Interviewer: The target is a polymerase beta nucleotidyltransferase domain-containing protein from Gammaproteobacteria, and the binder is an antibody Fv. Residues are numbered sequentially along each chain.
Target sequence: MIVLEVEYLNQVRSILRDWVPNCEVWAFGSRVHQRGLKPFSDLDLVFITEQPLDEAYCGMIKEAFSESDLPIRVDIADWSLLSDSFRELILKEHERIQ
Starting heavy and light chains: VH: QVQLQETGGGLVQPGGSMKISCVTSGFTFSKYRMSWVRQSPGKGLEWVAEIKKKKTSYTTYYAPSVKGRFTVSRDDSQNMVYLQMNNLRAEDTGIYYCAQTHLGPRYLAYWGQGTTVTVSS VL: DIVLTQTPLTLPVSPGQRATISCRASQSHNEFYPRLMNWYQQKPGQPPKLLVHAASKLASGVPARFSGSGSGTDFTLTIHPVEPEDFATYYCQQSGPYTLTFGGGTKLEIK

Structure prediction before any mutation:
Amino acid sequence: MIVLEVEYLNQVRSILRDWVPNCEVWAFGSRVHQRGLKPFSDLDLVFITEQPLDEAYCGMIKEAFSESDLPIRVDIADWSLLSDSFRELILKEHERIQ
Amino acid sequence: QVQLQETGGGLVQPGGSMKISCVTSGFTFSKYRMSWVRQSPGKGLEWVAEIKKKKTSYTTYYAPSVKGRFTVSRDDSQNMVYLQMNNLRAEDTGIYYCAQTHLGPRYLAYWGQGTTVTVSS
Amino acid sequence: DIVLTQTPLTLPVSPGQRATISCRASQSHNEFYPRLMNWYQQKPGQPPKLLVHAASKLASGVPARFSGSGSGTDFTLTIHPVEPEDFATYYCQQSGPYTLTFGGGTKLEIK
Repeated sequence: MIVLEVEYLNQVRSILRDWVPNCEVWAFGSRVHQRGLKPFSDLDLVFITEQPLDEAYCGMIKEAFSESDLPIRVDIADWSLLSDSFRELILKEHERIQ
Repeated sequence: QVQLQETGGGLVQPGGSMKISCVTSGFTFSKYRMSWVRQSPGKGLEWVAEIKKKKTSYTTYYAPSVKGRFTVSRDDSQNMVYLQMNNLRAEDTGIYYCAQTHLGPRYLAYWGQGTTVTVSS
Repeated sequence: DIVLTQTPLTLPVSPGQRATISCRASQSHNEFYPRLMNWYQQKPGQPPKLLVHAASKLASGVPARFSGSGSGTDFTLTIHPVEPEDFATYYCQQSGPYTLTFGGGTKLEIK
């Protein structure tokens, strides 16, 4: 369960569909495990990649989120760039968004 | 209804300067990026410049052909976007459109009617 | 920069027929996601009008007879059936990280 208003979750899904329609994306962090969750906590996303995404393209996606009407920040991680220990933490507690 | 209207075009000599404007209505201007695009028979449609919104610090981008010569700016209180054009060349001749720029990916959702800039001696 | 090549340059069709317009992106050093393609219609004396963004999403008020598709470097705009008001020039447009580039246009003409 991702703890976020449905309207905002739909906006997130719309942005992801526009920019990375064929990429599996998971939510993790406090909006999933709910420990330390605050009203304006970031939404943490990880793109489930086998090779790193183009950095310039990732920058465009981050700008799309920052320019949106979302009341919270959206943080994007690239699975292929994560440490094994961080991947293990995400595997324990995540929710597929796309 | 979304409306965009460019003004300020005309005849200018090579090396000269001109400022063109675009007034907008029918949408929340401050929520959108704005772009300038020009059109000529020889080059077709050519994107010229983009200005981001307040949320992203009004950062600007320029086509290589105009960088250093053109400056895009905006006034959110008047719903206006501007293009200052300096050191004009014959190849800058064309119809200049302003456009409301959307992310998803970047596309030009609504366009003005255009203003003609002619650079000729 | 990415060069967009539209084919054909001129497409004669009769009302009621299917029109297919192609846009091919050059394969540059950067192979970005293929869904960066937008399409515009322009009639004489008018500005361009958005038809399709993100390769296949119809803009508001655009009739369902228009459809966009494609991936990689190859994208198409299809009009079926062609109506008399559809005779115009069509442009594809791609968005990179900083610059926007347009195709050269395809003129849809009455046969």
How does the starting design sit?

Designer: In the model, it covers a stretch of helix and loop rich in acidic residues. Heavy-chain Arg33 and Lys52 form salt bridges with target Glu63, and Arg33 also reaches Glu67. Heavy-chain Lys53, Lys55 and Thr56 gather around Glu67. The light chain covers target Tyr57 with Phe32, Tyr33 and Leu36, while its Lys57 pairs with Asp18. All of this is computed, not measured: a structure prediction model supplies the poses, and its rating of each interface supplies the binding changes.

Interviewer: The first mutant combines heavy-chain S57G and G104R with light-chain E31P and P97R. Ser57 and Glu31 have no steady target contact, Gly104 lies near target Asp18 and Trp19, and Pro97 packs against Ala56 and Met60. Does it outperform the starting design at binding?

Designer: Yes, it is predicted to outperform it, so all four mutations carry forward. Arg104 now forms a salt bridge with Asp18 and a hydrogen bond with Ser14. Arg97 keeps only a loose contact with Met60. The new charge pair plausibly helps, but the four mutations aren't separated.

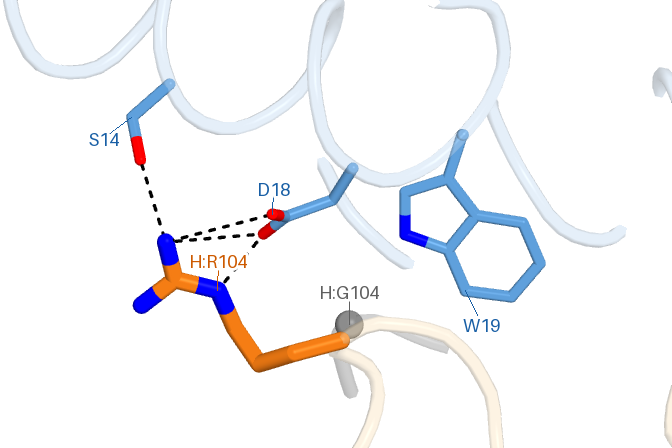
Heavy-chain G104R, with the old side chain in gray and the new one in orange, beside target Ser14, Asp18 and Trp19 in blue. Dashes in these pictures mark polar contacts in a single prediction; a bond that most other predictions lack is treated as absent in the text.

Interviewer: Next, heavy-chain R33G with light-chain P34R. Arg33, in CDR-H1, bridges target Glu63 and Glu67; Pro34, in CDR-L1, only brushes Asn22. Would this damage the interface?

Designer: Yes, predicted binding suffers badly, and the incumbent stays. The model offers no pose it trusts, so there are no new contacts to read. Glycine has no side chain to pair with the two glutamates, which is a likely part of the problem.

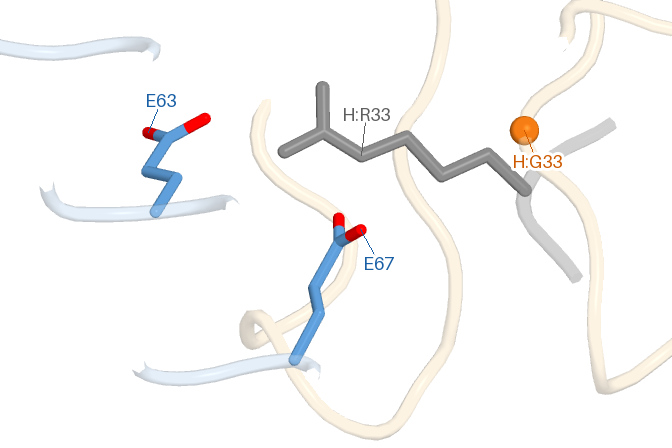
Heavy-chain R33G beside target Glu63 and Glu67.

Interviewer: Now heavy-chain K53R, L103R and R104G, plus light-chain F32L. Lys53 packs on target Glu67 and hydrogen-bonds to its backbone. Leu103 uses its own backbone to bond Trp19, Arg104 holds Asp18 and Ser14, and Phe32 packs among Val20, Cys23, Thr49 and Leu53. How should this mutant be ranked against the incumbent?

Designer: Far below it, by prediction, so nothing carries forward. The pose shifts. Arg103 gains a salt bridge with Asp69 and contacts Glu67, but Gly104 merely nears Trp19, and Leu32 packs on Tyr57 instead. Losing the charge pair at Asp18 may cost more than the new one returns, though the shift blurs any single cause.

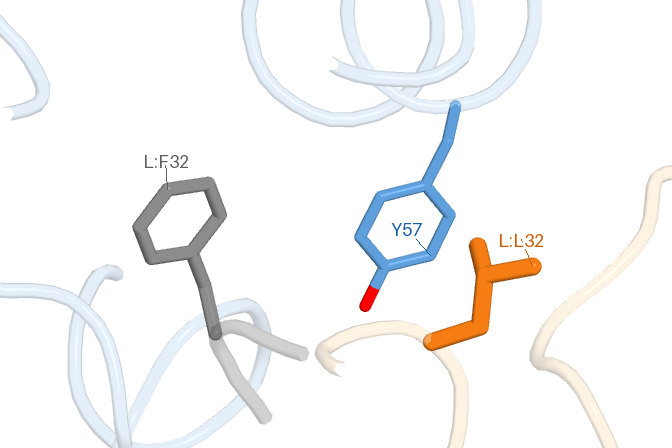
Light-chain F32L near target Tyr57, with the old binder laid onto the new pose.

Interviewer: Then heavy-chain R33Y, K55Y and R106W with light-chain Y98N. Besides Arg33's salt bridges, Lys55 packs on target Ser66 and Glu67 and bonds the backbone of Ser68. Arg106 lies near Trp19 and Met60, and Tyr98 packs on Met60 and hydrogen-bonds to Glu63. Is this a stronger or a weaker candidate?

Designer: Much weaker, it seems from the prediction; the incumbent holds. No reliable interface emerges. Three positive charges disappear from an acidic site, which probably hurts, but the mutations can't be told apart.

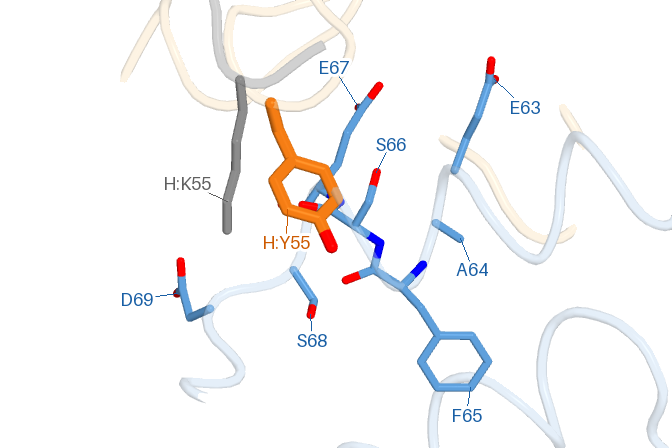
Heavy-chain K55Y, laid onto the earlier design's pose, near target Glu63, Ala64, Phe65, Ser66, Glu67, Ser68 and Asp69.

Interviewer: Good or bad for binding: heavy-chain R33Y with T56N? Arg33 still bridges Glu63 and Glu67, and Thr56, in CDR-H2, packs on and hydrogen-bonds to Glu67.

Designer: Bad, and by a large predicted margin, so the incumbent stays. Tyr33 hydrogen-bonds to Glu63 alone, while Asn56 keeps its bond to Glu67 but loses the packing. Neighboring Lys53 and Lys55 also lose contacts. A neutral tyrosine probably can't replace arginine's charge here.

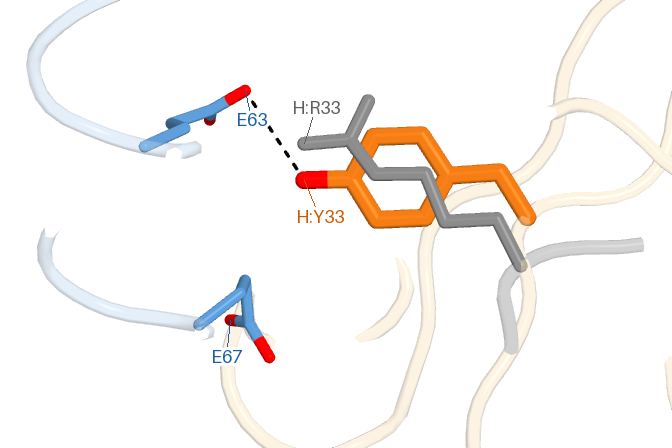
Heavy-chain R33Y beside target Glu63 and Glu67.

Interviewer: Next, heavy-chain L103V with light-chain L36F, G96N and Y98L. Leu103 offers its backbone bond to Trp19, Leu36 packs on Tyr57, Gly96 sits loosely by Tyr57 and Met60, and Tyr98 contacts Met60 and Glu63. Does this mutant outperform the incumbent?

Designer: No, it is predicted to underperform heavily and is dropped. The model settles on no dependable pose. Leucine at 98 can't make tyrosine's hydrogen bond to Glu63, a possible factor, but four simultaneous mutations leave the cause open.

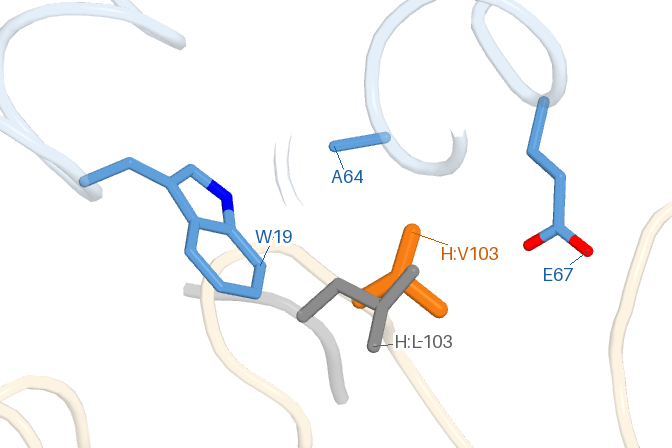
Heavy-chain L103V near target Trp19, Ala64 and Glu67.

Interviewer: Would heavy-chain R104D with light-chain Y33H damage the interface? Arg104 pairs with target Asp18 and bonds Ser14; Tyr33 packs on Asp18, Trp19 and Pro21.

Designer: Yes, predicted binding suffers, though less drastically, and the incumbent remains. Asp104 now faces Asp18, negative against negative, which likely repels. His33 keeps Trp19 and Pro21 and bonds the backbone of Asp18, so its own contacts show no obvious fault.

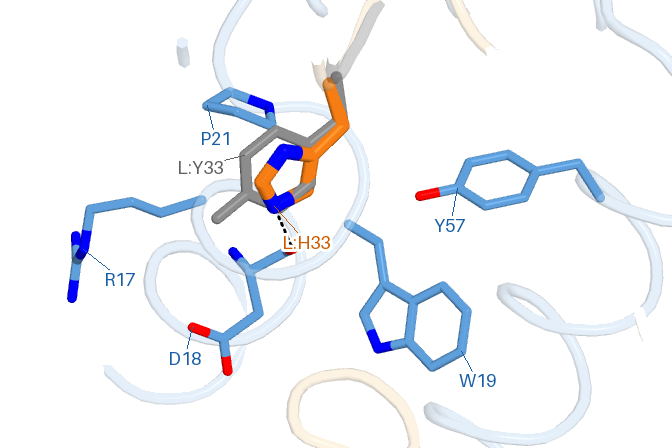
Light-chain Y33H near target Arg17, Asp18, Trp19, Pro21 and Tyr57.

Interviewer: How should heavy-chain T56N with light-chain F32Q be ranked? Thr56 packs on and bonds Glu67. Phe32 packs on Val20, Cys23, Thr49 and Leu53, and shares a backbone hydrogen bond with Asn22.

Designer: Below the incumbent, according to the prediction, so neither mutation is kept. Asn56 still packs on Glu67 but loses the hydrogen bond, and Gln32 keeps only Leu53. Polar glutamine probably suits that largely nonpolar pocket less well than phenylalanine.

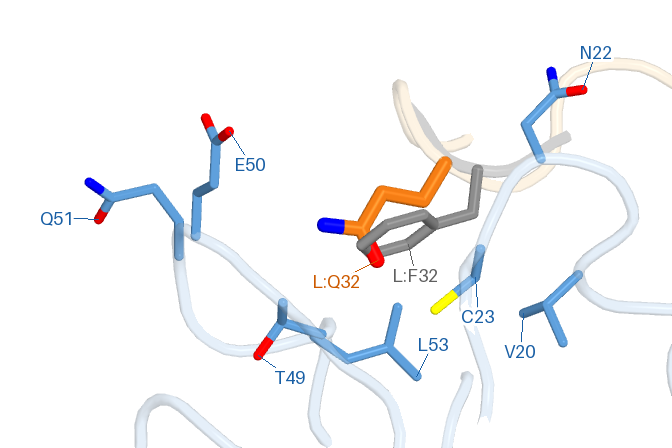
Light-chain F32Q near target Val20, Asn22, Cys23, Thr49, Glu50, Gln51 and Leu53.

Interviewer: Now heavy-chain K52N, K55H and R104K with light-chain Y98E. Lys52 bridges Glu63, Lys55 works around Ser66, Glu67 and Ser68, Arg104 holds Asp18, and Tyr98 contacts Met60 and Glu63. Stronger or weaker?

Designer: Weaker, it seems from the model, and the incumbent stays. Asn52 and His55 make hydrogen bonds to Glu63 and Glu67 respectively. Lys104 keeps the charge but loses Asp18, and Glu98 only nears Ala56. Lys53 gains a bridge to Glu63, yet Arg33 loses Glu67. Trading salt bridges for neutral hydrogen bonds may be part of the cost.

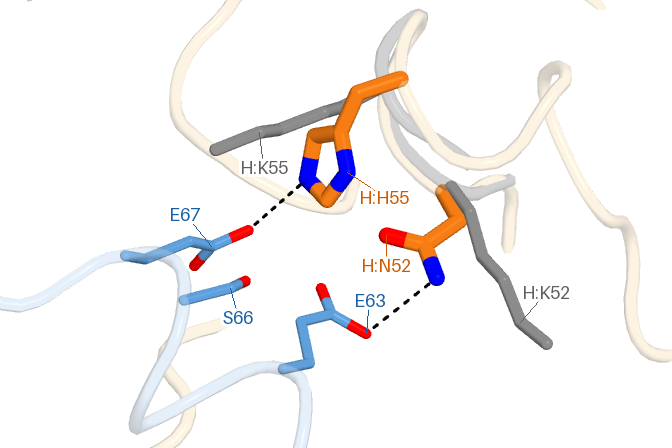
Heavy-chain K55H and K52N near target Glu63, Ser66 and Glu67, with the old binder laid onto the new pose.

Interviewer: Good or bad: light-chain N30K with L36F? Both sit in CDR-L1, and both old residues pack on target Tyr57.

Designer: Bad, with a large predicted loss, so neither is carried forward. That's surprising locally: Lys30 forms a salt bridge with Asp54, and Phe36 still packs on Tyr57. But Tyr33 leaves Asp18 and Trp19, and Phe32 loses its backbone bond to Asn22. Disturbance along the loop may outweigh the added charge pair.

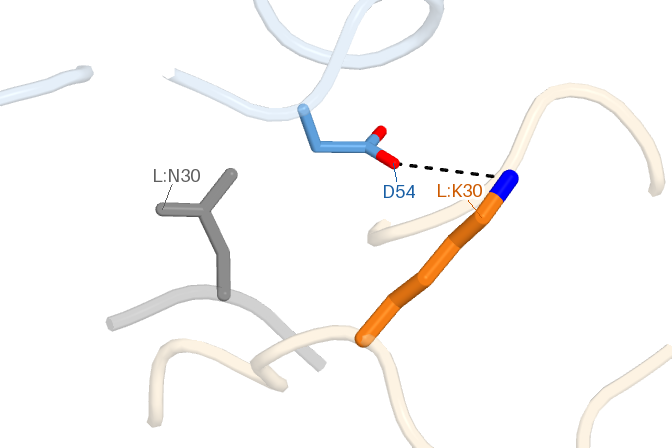
Light-chain N30K beside target Asp54, with the old binder laid onto the new pose.

Interviewer: Does heavy-chain P105R with light-chain Y98W outperform the incumbent? Pro105, in CDR-H3, packs on target Asp18 and Trp19; Tyr98 packs on Met60 and bonds Glu63.

Designer: No, it is predicted to underperform by far, and the incumbent holds. There is no trustworthy pose to inspect. Arginine is longer and charged where a compact, nonpolar proline sat, and tryptophan is bulkier than tyrosine. Either change could disrupt the fit.

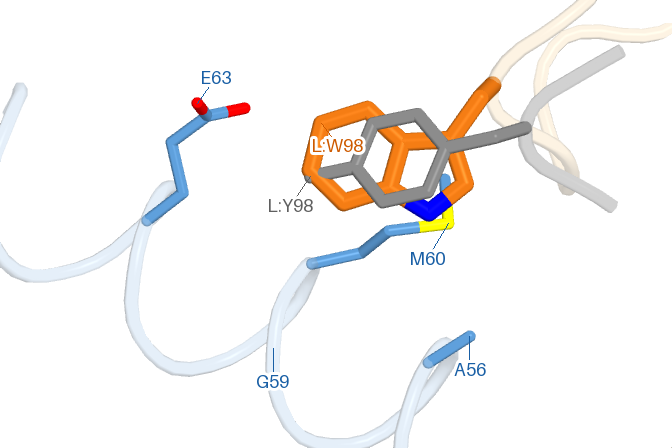
Light-chain Y98W near target Ala56, Gly59, Met60 and Glu63.

Interviewer: Would heavy-chain L103N with light-chain Y33I damage the interface? Leu103 contributes its backbone bond to Trp19, and Tyr33 packs on Asp18, Trp19 and Pro21.

Designer: No, it likely benefits binding, by prediction, and both mutations join the incumbent. Asn103 packs on Trp19 and hydrogen-bonds to Glu67, while Ile33 packs on Tyr57. Lys55 also gains a salt bridge with Asp69, though some neighboring contacts disappear. A polar side chain facing Glu67 is a plausible gain, but the pair isn't separated.

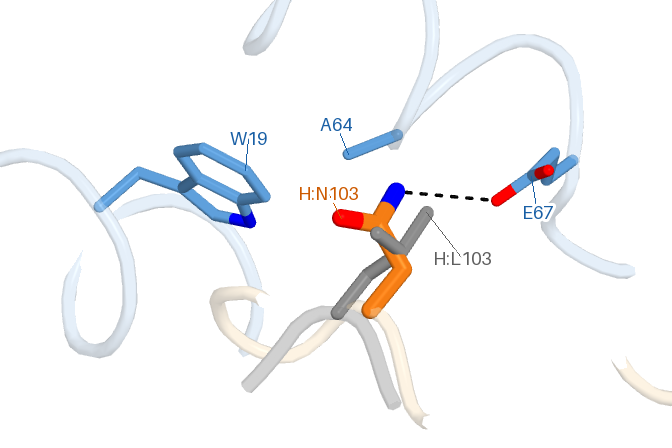
Heavy-chain L103N near target Trp19, Ala64 and Glu67.

Interviewer: Against that new incumbent, how should heavy-chain H102R with light-chain N30L be ranked? His102 has no steady target contact, and Asn30 loosely approaches Leu53, Asp54 and Tyr57.

Designer: Above it, the model predicts, so both are kept. Leu30 now packs on Asp54, while Arg102 still touches nothing steadily. Elsewhere, Lys55 loses Asp69 and Arg104 loses Ser14. The contacts don't really explain the improvement.

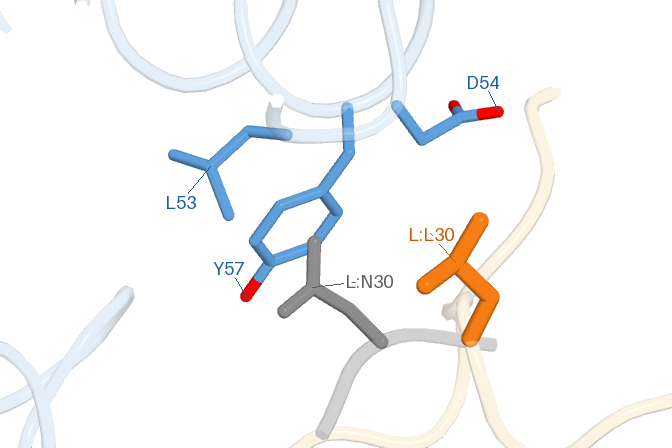
Light-chain N30L near target Leu53, Asp54 and Tyr57.

Interviewer: Would light-chain L30N with L100V be stronger or weaker? Leu30 packs on Asp54; Leu100 has no steady target contact.

Designer: Weaker, it seems from the prediction, so Leu30 and Leu100 stay. Asn30 packs on Leu53 instead, and Val100 still makes no steady contact. Leucine's larger nonpolar surface may suit this spot better, but the change at 100 could also contribute.

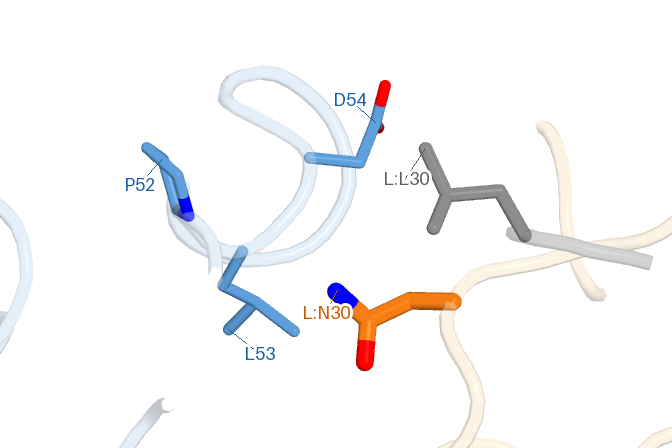
Light-chain L30N near target Pro52, Leu53 and Asp54.

Interviewer: Good or bad: heavy-chain K55T with light-chain P34N? Lys55 packs on Glu67 and bonds the backbone of Ser68; Pro34 lies near Pro21 and Asn22.

Designer: Bad, and strongly so in the prediction; the incumbent stays. Thr55 only nears Glu67, and Asn34 stays close to Asn22. Lys53, Arg104 and Pro105 each gain a contact, without rescuing the mutant. Threonine is shorter and uncharged, a likely handicap beside Glu67.

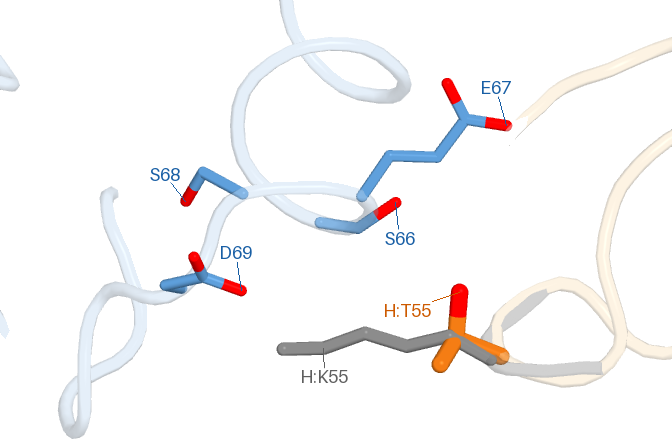
Heavy-chain K55T near target Ser66, Glu67, Ser68 and Asp69.

Interviewer: Does heavy-chain R33Y with light-chain L30D outperform the incumbent? Arg33 bridges Glu63 and Glu67, and Leu30 packs on Asp54.

Designer: No, it is predicted to underperform by a wide margin, and neither mutation is kept. Tyr33 packs on and hydrogen-bonds to both glutamates, and three nearby basic residues gain salt bridges. Asp30, however, sits loosely near Asp54, adding negative charge beside negative charge. That, together with losing Arg33's charge, may explain the drop.

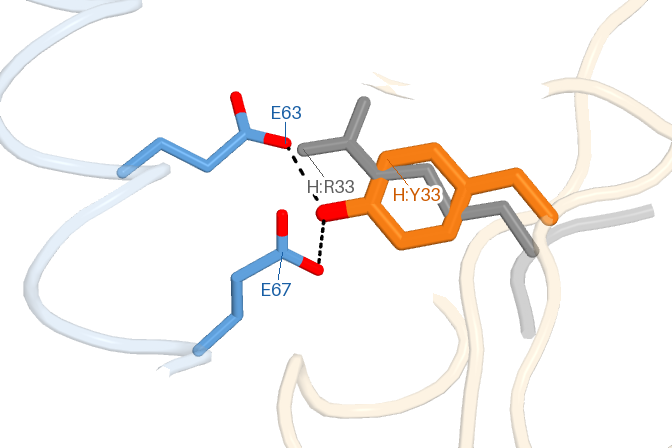
Heavy-chain R33Y beside target Glu63 and Glu67.

Interviewer: Would heavy-chain R33N and K53N with light-chain G96S and Y98N damage the interface? Arg33 has its two salt bridges, Lys53 packs on Glu67, Gly96 is near Tyr57 and Met60, and Tyr98 packs on Met60.

Designer: Yes, predicted binding suffers severely, so the incumbent remains. The model can't place this mutant with confidence. Two positive charges vanish opposite the glutamates, a likely contributor among four mutations.

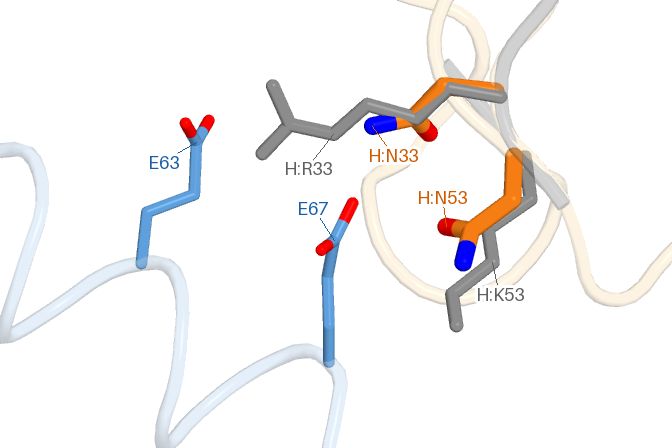
Heavy-chain R33N and K53N, laid onto the earlier design's pose, near target Glu63 and Glu67.

Interviewer: And heavy-chain N103S with light-chain P34E: how should it be ranked? Asn103 packs on Trp19 and bonds Glu67; Pro34 stays near Pro21 and Asn22.

Designer: Far below the incumbent, by prediction, so neither is adopted. Ser103 keeps the bond to Glu67 but loses Trp19, and Glu34 has no steady contact. Ile33 also comes away from Tyr57, despite new polar contacts elsewhere. Serine's smaller size may explain the lost packing on Trp19.

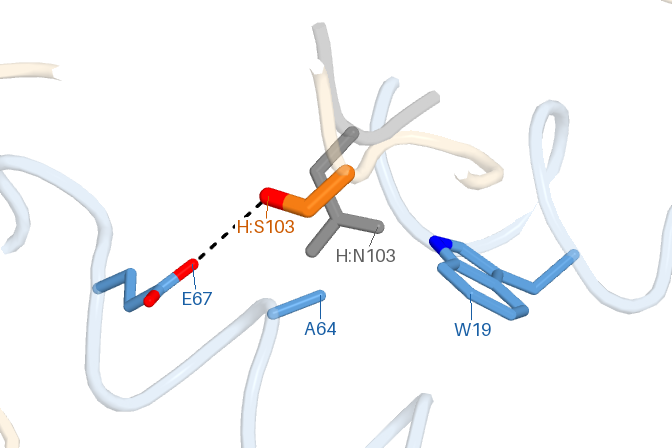
Heavy-chain N103S near target Trp19, Ala64 and Glu67.

Interviewer: So which design finishes as the overall best?

Designer: The incumbent with heavy-chain S57G, H102R, L103N and G104R, and light-chain N30L, E31P, Y33I and P97R. It is predicted to be far better than the start.
Final heavy and light chains: VH: QVQLQETGGGLVQPGGSMKISCVTSGFTFSKYRMSWVRQSPGKGLEWVAEIKKKKTGYTTYYAPSVKGRFTVSRDDSQNMVYLQMNNLRAEDTGIYYCAQTRNRPRYLAYWGQGTTVTVSS VL: DIVLTQTPLTLPVSPGQRATISCRASQSHLPFIPRLMNWYQQKPGQPPKLLVHAASKLASGVPARFSGSGSGTDFTLTIHPVEPEDFATYYCQQSGRYTLTFGGGTKLEIK

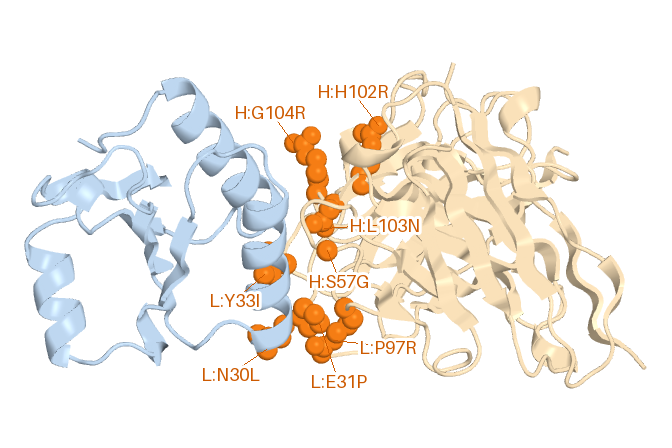
The whole final complex, with the target in pale blue, the binder in pale orange, and side chains that differ from the start as orange spheres.

Interviewer: What does this target want from a binder?

Designer: The predictions favor positive charge against its acidic face. Heavy-chain Arg33 is the clearest case: glycine, tyrosine and asparagine all appear only in much weaker mutants. Lys52, Lys53 and Lys55 also look worth keeping around Glu63 and Glu67. At 104, arginine pairs with Asp18, while glycine, aspartate and even lysine fall in weaker mutants.

Between those charges, the site favors side chains that fit closely: Asn103 against Trp19 and Glu67, Thr56 at Glu67, and compact Pro105 on Trp19. On the light chain, it favors nonpolar Leu30, Ile33 and Leu36 around Asp54 and Tyr57, with Phe32 nearby and Tyr98 over Met60.

What to avoid is neutralizing the basic residues, placing acids near Asp18 or Asp54, and putting bulk or charge at Pro105. A new salt bridge isn't enough by itself, as light-chain N30K shows. Every mutant combines several mutations, so these are leanings about positions, not isolated effects, and whether any of these designs really binds remains unknown.